# Nanobody substitutions at a glycosyl transferase surface

The target is a bacterial glycosyl transferase family 1 domain-containing protein.

Target sequence: MSNYRPVKNAPDVVRIFKLINDKIPSRLVLIGDGPDAPYCLRLADELGLKDRTTFLGGQDMVETILCKADLFLLPSASEAFGLAALEAMACGVPVVGSIVGGLPELVKDGEVGYLEPIGNVNAMATRSLELLSDKSLHQRMAENARKLTVEKFDTADIVKQYYQFYQEVLSA

Starting nanobody, numbered sequentially along its chain: QVQLVESGGGLVQAGGSLRLSCAASGFTFSFYNMAWYRQAPGKEREWVAAIGPNGSFTKYADSVKGRFTISRDNAKNTVYLQMNSLKPEDTAVYYCYVFDDEEYWGQGTQVTVSA

Co-folded model of the target and the binder:
């Protein structure tokens, strides 16, 4: 359930990537095996991105892949992506994602990445291009991301935050 | 069921101020991000501001930064939009918004700013 769930904006990552790649030739790595994966693959093909997109399906070693990335995109609304955002930050990878779930408490907007309204493909692409185009900004956000993860989100605190969210949702 | 009820709209002259309120029910308000959107006549609905569950995260569209302030009172299950230095371009129906597996919208409150 939590590794991939149909969400309203799952294909937005491909749309954002199109806008990025039009300006800065890039590669997209898609990780997941949920019901939206075939649609994302078709959309990538339709947008002429097939040769720039690698689909890895469901992966248990998500951290290994994340640590090689220049940028982590979380445009969809699933709260399950909060853990992935934390893993990306621990690798020093800036996050561009939506204002959803617990992301605002994890991703300090403007310091370790950017959060934009859900569905705003253009805003997320613009922020992504800023990060990919400015090495000093990228390095500063990467350093902030690692530092914030160590200082504010050690394992006990992270577990407590997610446990409280899940307990309230289940008891409601 | 999730319910969002906006209030506080009205007619105001340019340069004036209004405070919008959104009363929320049907979900655990203090766990959710809240947002304001607006829709001017003939235009698409656009995002205005968002606030995190405990109020420490806030973000604004560039067109309203420095003039609008979003806040929340979790004891009253209410989110606010303080709108200062209003411009005719701010004329729109303002909607309260929450996402909880689905998008939920209020019915909207009209704000009209006369020149």
């Amino acid at each position: 359930m939590s590794n991939y769930r149909p969400v309203k904006n799952a294909p937005d990552v491909v749309r954002i990537f199109k806008l990025i790649n039009d300006k800065i030739p890039s590669r997209l790595v898609l990780i997941g095996d949920g019901p939206d994966a075939p649609y994302c693959l078709r959309l990538a093909d339709e947008l002429g991105l097939k040769d720039r997109t690698t689909f890895l399906g469901g992966q248990d070693m998500v951290e290994t892949i994340l640590c090689k990335a220049d940028l982590f995109l979380l445009p969809s609304a699933s709260e399950a992506f909060g853990l992935a955002a934390l893993e990306a930050m621990a690798c020093g990878v800036p996050v561009v994602g939506s204002i959803v779930g617990g992301l605002p408490e994890l991703v300090k907007d403007g310091e370790v990445g950017y959060l934009e309204p859900i569905g705003n493909v253009n805003a997320m692409a613009t922020r992504s291009l800023e990060l990919l185009s400015d090495k000093s900004l990228h390095q500063r956000m990467a350093e902030n991301a690692r530092k914030l993860t160590v200082e504010k989100f050690d394992t006990a605190d992270i577990v407590k935050q997610y446990y409280q969210f899940y307990q309230e949702v289940l008891s409601a | 069921q999730v319910q969002l009820v906006e209030s506080g709209g009205g007619l105001v002259q340019a340069g004036g101020s209004l405070r919008l309120s959104c009363a929320a029910s049907g979900f655990t308000f203090s766990f959710y991000n809240m947002a304001w959107y607006r829709q001017a006549p003939g235009k698409e609905r656009e995002w205005v501001a968002a606030i995190g569950p405990n109020g420490s995260f806030t973000k604004y569209a560039d067109s309203v930064k420095g003039r609008f302030t979003i806040s929340r009172d979790n004891a009253k299950n209410t989110v606010y939009l303080q709108m200062n230095s209003l411009k005719p371009e701010d004329t729109a129906v303002y909607y309260c918004y929450v996402f909880d597996d689905e998008e939920y919208w209020g019915q909207g409150t009209q704000v009209t700013v006369s020149a």

Nothing here is measured in a lab: the structures are computed, and every effect is judged from the modelled interface.

## CDR1 and its neighbors

What does N33D/N54R do to the starting design, the first reference?

Prediction: Computed binding goes down sharply, and the candidate cannot be placed reliably. In the reference, the binder's Asn33 (CDR1) rests against target Ile99 and hydrogen-bonds to the Gly101 backbone, while Asn54 (CDR2) only grazes target Glu105. Aspartate lacks asparagine's hydrogen-bond donor and may bury a charge, though Arg54 could also contribute.

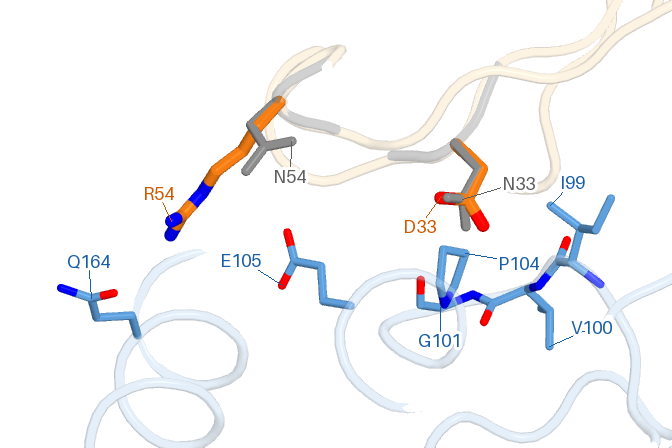
N33D/N54R overlaid on the reference pose near target Ile99, Gly101 and Glu105, with old side chains gray, new ones orange and target residues blue. Here and below, any dashes link polar atoms that lie close in one sampled model; the text counts only contacts that most of the models share.

How does T28R/N33F fare?

Prediction: Computed binding goes far down, with no dependable pose. The binder's Thr28 has no lasting contact to lose, so suspicion falls on Phe33, whose bulky ring cannot replace the hydrogen bond.

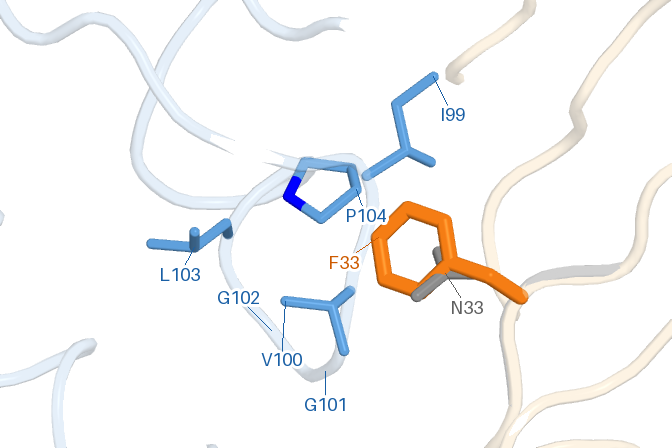
N33F overlaid on the reference pose beside target Ile99, Gly101 and Pro104.

What about N33L/F57W?

Prediction: A large drop in computed binding leaves the pose uncertain. Leucine is near asparagine in size but nonpolar. In CDR2, Phe57 nestles against target Ile99, Pro104, Asp109 and Leu115, where tryptophan may be too large.

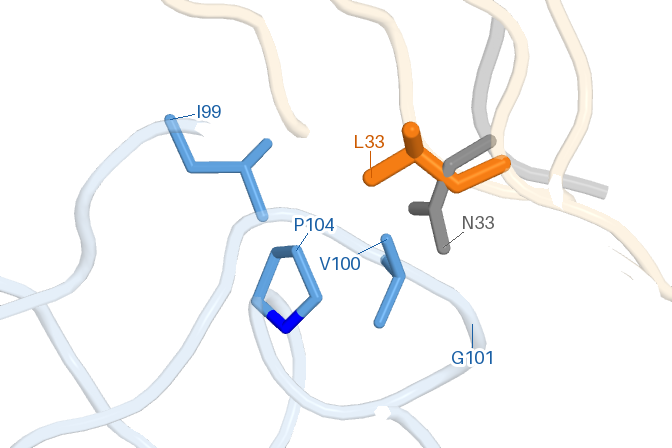
N33L beside target Ile99, Val100 and Gly101.

## Across the three loops

What follows from N33L/F57L/K59L/F99M?

Prediction: Computed binding goes down steeply, and no clear pose emerges. Alongside the substitutions at 33 and 57, the binder loses Lys59, which forms salt bridges with target Asp109 and Glu116 and hydrogen-bonds to the Leu115 backbone. Leucine's side chain can do neither. Methionine also replaces the CDR3 ring lying against target Ala77, so blame cannot be assigned.

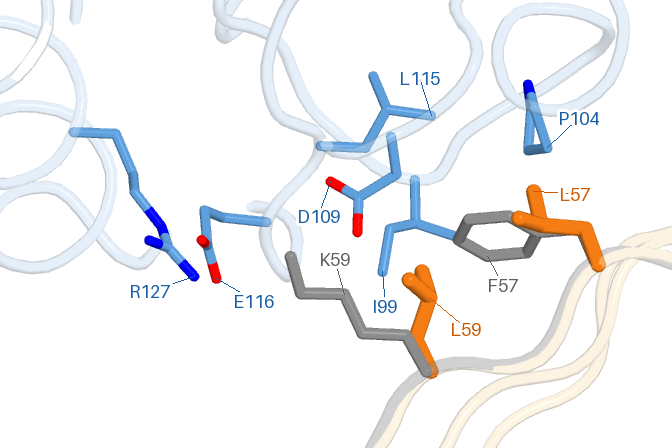
F57L/K59L overlaid on the reference pose near target Pro104, Asp109, Leu115 and Glu116.

And N33L/K59S/F99G/D101P?

Prediction: Again computed binding goes far down, without a trustworthy pose. Ser59 is short and uncharged, Gly99 has no side chain to offer target Ala77, and Pro101 cannot keep the salt bridge between binder Asp101 and target Arg5. These losses probably compound that of Asn33.

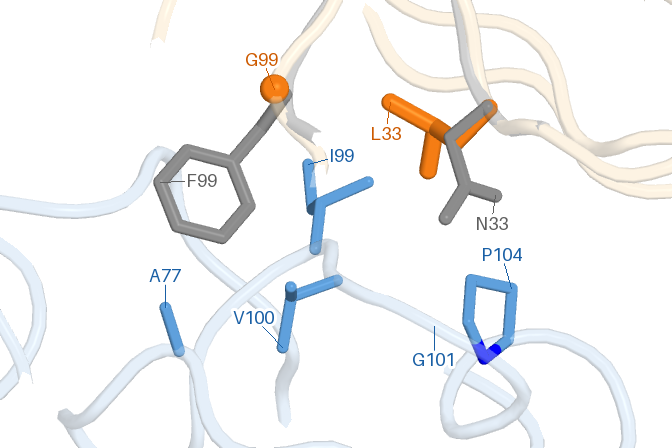
N33L/F99G overlaid on the reference pose near target Ala77, Ile99 and Gly101.

## The edges of the interface

Where does Y32F/E103D leave the design?

Prediction: Computed binding holds about level, and the reference stays. Neither ring at binder position 32 engages the target consistently. In CDR3, Glu103 forms a salt bridge with target Lys8, which the shorter Asp103 only brushes, suggesting that this bridge is dispensable.

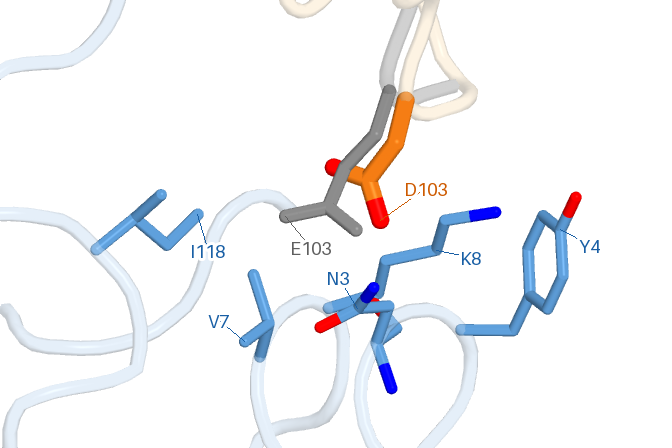
E103D near target Val7, Lys8 and Ile118.

What is the effect of F31Y/P53Y?

Prediction: Computed binding goes down heavily, and the model settles on no pose. The binder's Phe31 makes no regular contact, and Pro53 only skims target Glu105. Replacing proline might reshape CDR2, but the contacts do not explain the drop.

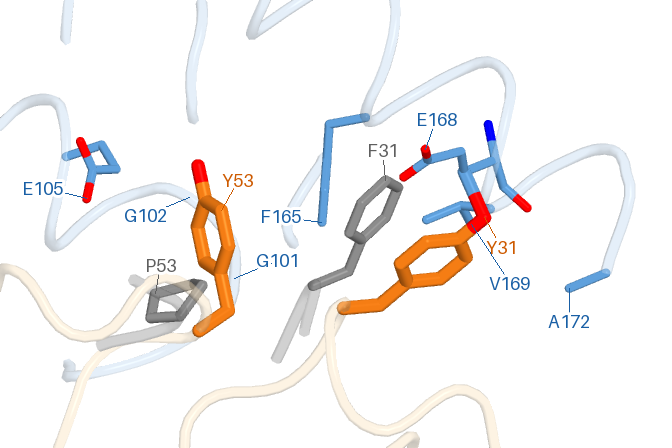
F31Y/P53Y with target Gly101, Glu105 and Phe165.

How does F31N/N54H/Y97I/E103Q compare?

Prediction: Computed binding goes down, and the pose shifts. Binder positions 31 and 54 remain peripheral. Ile97 loses tyrosine's light touch on target Ile118, and neutral Gln103 trades the Lys8 salt bridge for contact with target Val7. The binder's Phe99 moves from target Ala77 to Ile99 and Pro117, and its Glu102 meets target Tyr4, apparently without compensating.

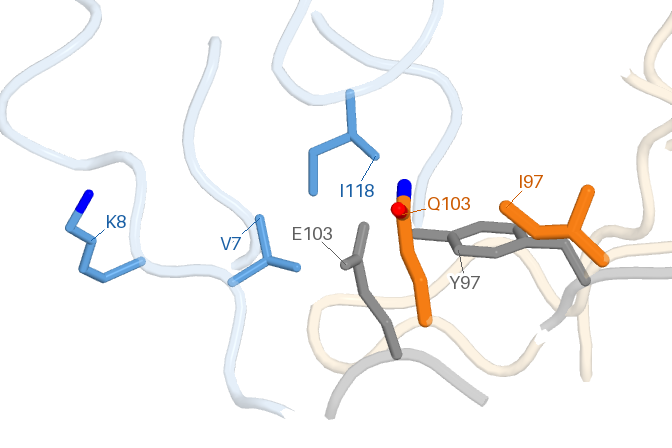
Y97I/E103Q near target Val7, Lys8 and Ile118.

## CDR2 and the flanking loops

What happens with N33D/P53L?

Prediction: Computed binding goes down a long way, leaving no reliable pose. Asp33 again puts a charge where the amide meets target Gly101, and Leu53 offers only hydrocarbon to target Glu105. Either could be responsible.

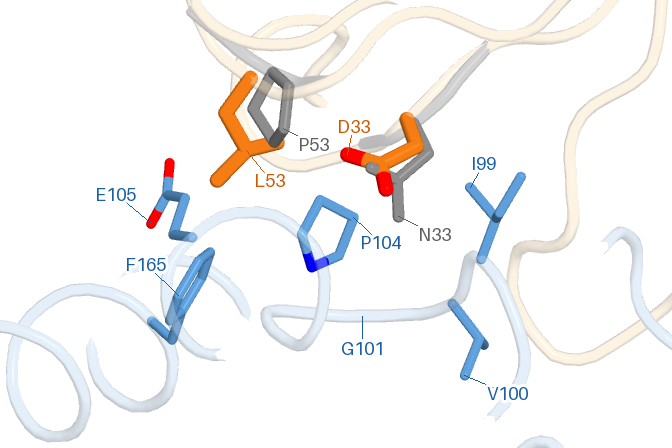
N33D/P53L overlaid on the reference pose near target Ile99, Gly101 and Glu105.

What does P53R/S56K/F99Y/E102D bring?

Prediction: Computed binding goes up sharply, and this candidate becomes the reference. Where proline hardly reached the target, Arg53 forms salt bridges with its Glu79 and Glu105. The binder's Tyr99 keeps target Ala77 and adds Ile118, Asp102 grazes target Lys8, and Lys56 makes no lasting contact. Binder Asn33 and Lys59 lose some packing. Charge pairing and broader ring contact are plausible causes, though neither is isolated.

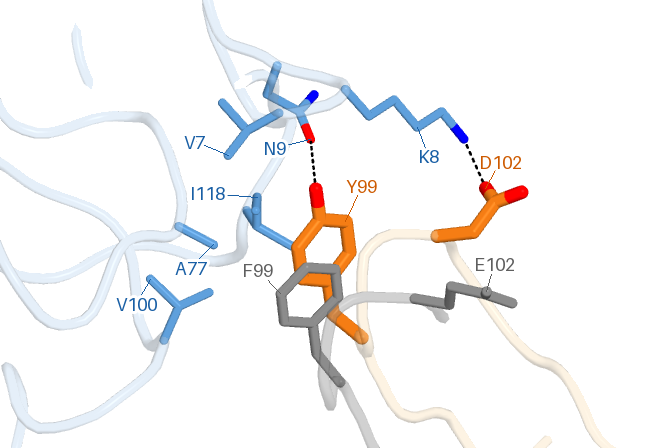
F99Y/E102D among target Lys8, Ala77, Val100 and Ile118.

How does N33D/A50V/Y97S/Y99F fare against this reference?

Prediction: Computed binding goes far down, with the placement unresolved. Besides the charge at 33, Val50 adds bulk where alanine meets target Ile99, Ser97 removes a ring from target Ile118, and Phe99 drops a hydroxyl. Since the starting design accommodates Phe99, the others are likelier causes.

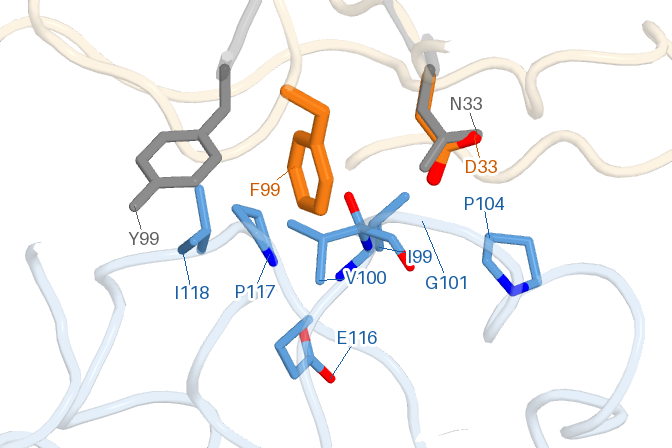
N33D/Y99F overlaid on the reference pose near target Ile99, Gly101 and Ile118.

What comes of F31N/E103D?

Prediction: Up goes computed binding, and both substitutions enter the reference. Binder position 31 stays clear of the target, Asp103 keeps the salt bridge to target Lys8, and Arg53 loses its bridge to target Glu79. These contacts do not account for the gain.

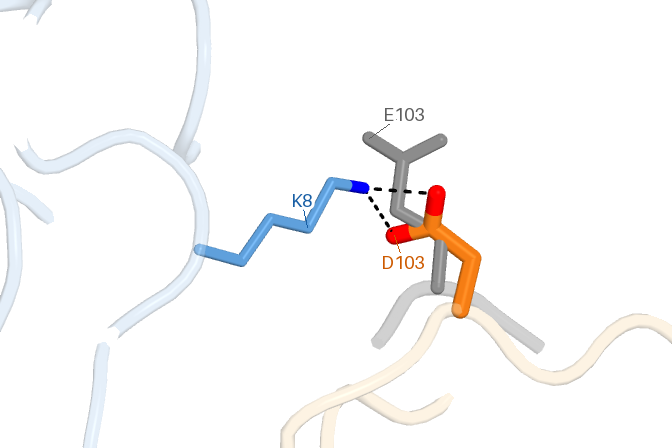
E103D beside target Lys8.

What does N54H/F57R do?

Prediction: Computed binding goes down steeply, and no credible pose remains. His54 has appeared in a candidate that still docked, which points toward Arg57. It puts a flexible, charged side chain where phenylalanine covers target Ile99, Pro104 and Leu115.

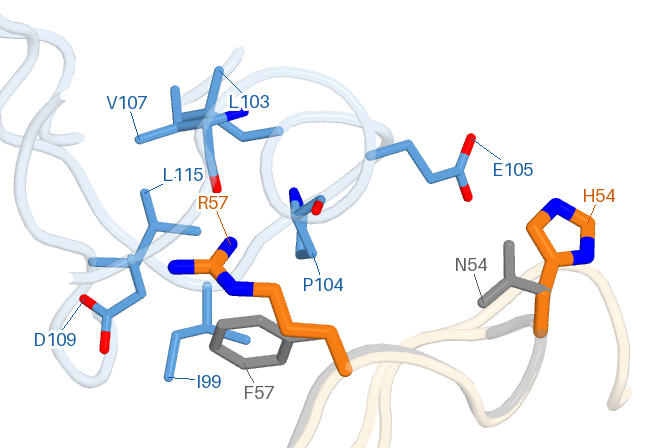
N54H/F57R overlaid on the reference pose near target Ile99, Pro104, Glu105 and Leu115.

## CDR3 and its surroundings

What is the result of N54P/Y99D?

Prediction: Computed binding goes down by a wide margin, and the pose becomes indeterminate. In the reference, the binder's Tyr99 lies against target Lys8, Val100 and Ile118. Small, charged aspartate seems ill suited to that largely nonpolar surface, while Pro54 may distort CDR2.

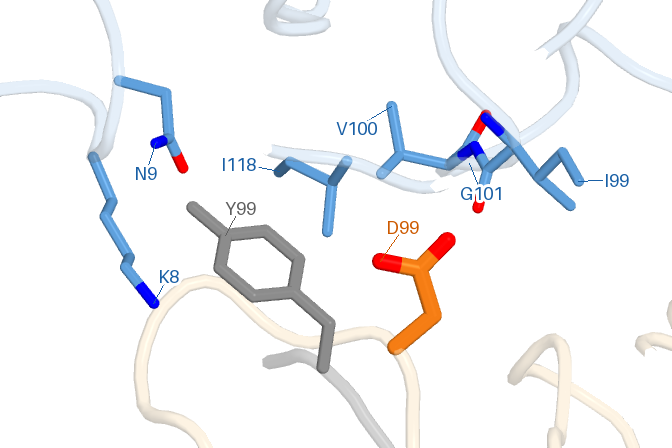
Y99D overlaid on the reference pose near target Lys8, Val100 and Ile118.

How about Y97F/D103Y?

Prediction: Computed binding goes up, making this the reference. Phe97 sits against target Ile118, which tyrosine only grazed. Tyr103 gives up the salt bridge to target Lys8 but hydrogen-bonds to Asn9 and also covers Ile118, while the binder's Tyr99 leaves Lys8. Surrounding the isoleucine with rings probably outweighs the lost charge pair.

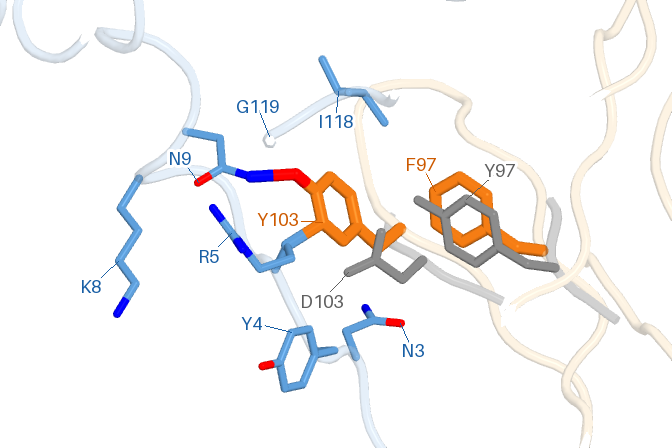
Y97F/D103Y around target Lys8, Asn9 and Ile118.

What does F97V/Y99W change?

Prediction: Computed binding goes down sharply, so the reference stands. The smaller Val97 loses contact with target Ile118. Trp99 still meets target Val100 and Ile118, but the binder's Tyr103 loses its hydrogen bond to target Asn9. The missing ring at 97, the larger one at 99, or both may be responsible.

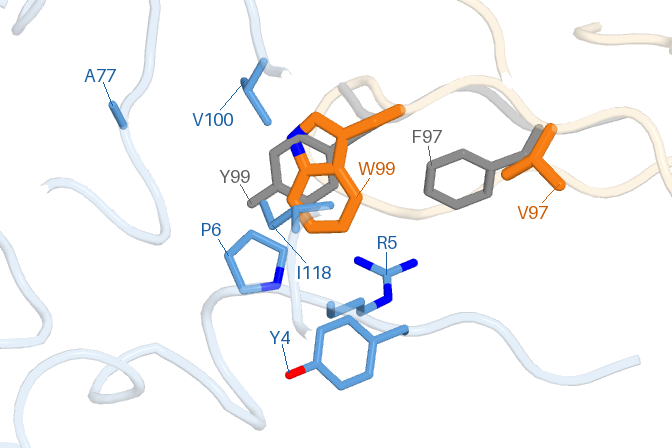
F97V/Y99W near target Ala77, Val100 and Ile118.

## The whole interface

The best design carries F31N/P53R/S56K/Y97F/F99Y/E102D/E103Y. Its interface is confidently modelled, and its computed binding is far above that of the start.

Final sequence: QVQLVESGGGLVQAGGSLRLSCAASGFTFSNYNMAWYRQAPGKEREWVAAIGRNGKFTKYADSVKGRFTISRDNAKNTVYLQMNSLKPEDTAVYYCFVYDDDYYWGQGTQVTVSA

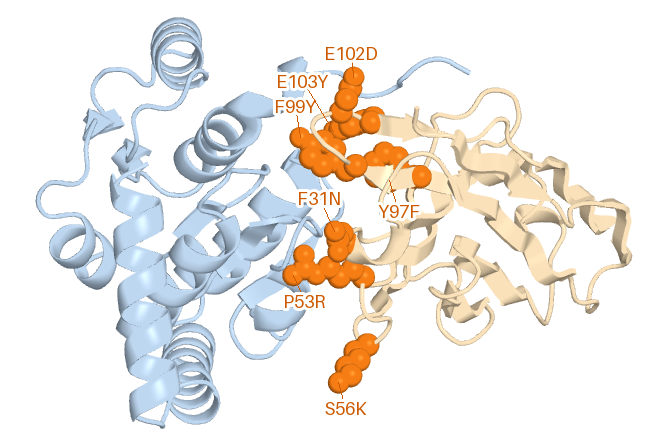
The whole final complex, with the target pale blue, the binder pale orange and side chains that differ from the start as orange spheres.

The predictions favor nonpolar cover for two patches on the target. The binder's Phe57 spans target Ile99, Pro104 and Leu115, with small Ala50 also on Ile99 and framework Trp47 on nearby Pro117. The rings of binder Phe97, Tyr99 and Tyr103 gather around target Ile118, with Tyr99 also reaching Val100.

Around these patches, they favor matched polar partners: a neutral amide at binder position 33 for the target's Gly101 backbone, arginine at 53 for Glu105, lysine at 59 for Asp109 and Glu116, and tyrosine at 103 for Asn9. A salt bridge to target Lys8 appears optional.

They disfavor replacing the binder's Asn33, Phe57 or Lys59, removing the ring at 97, and putting a nonaromatic residue or tryptophan at 99. Every candidate contains several substitutions, so these preferences are inferred from combinations.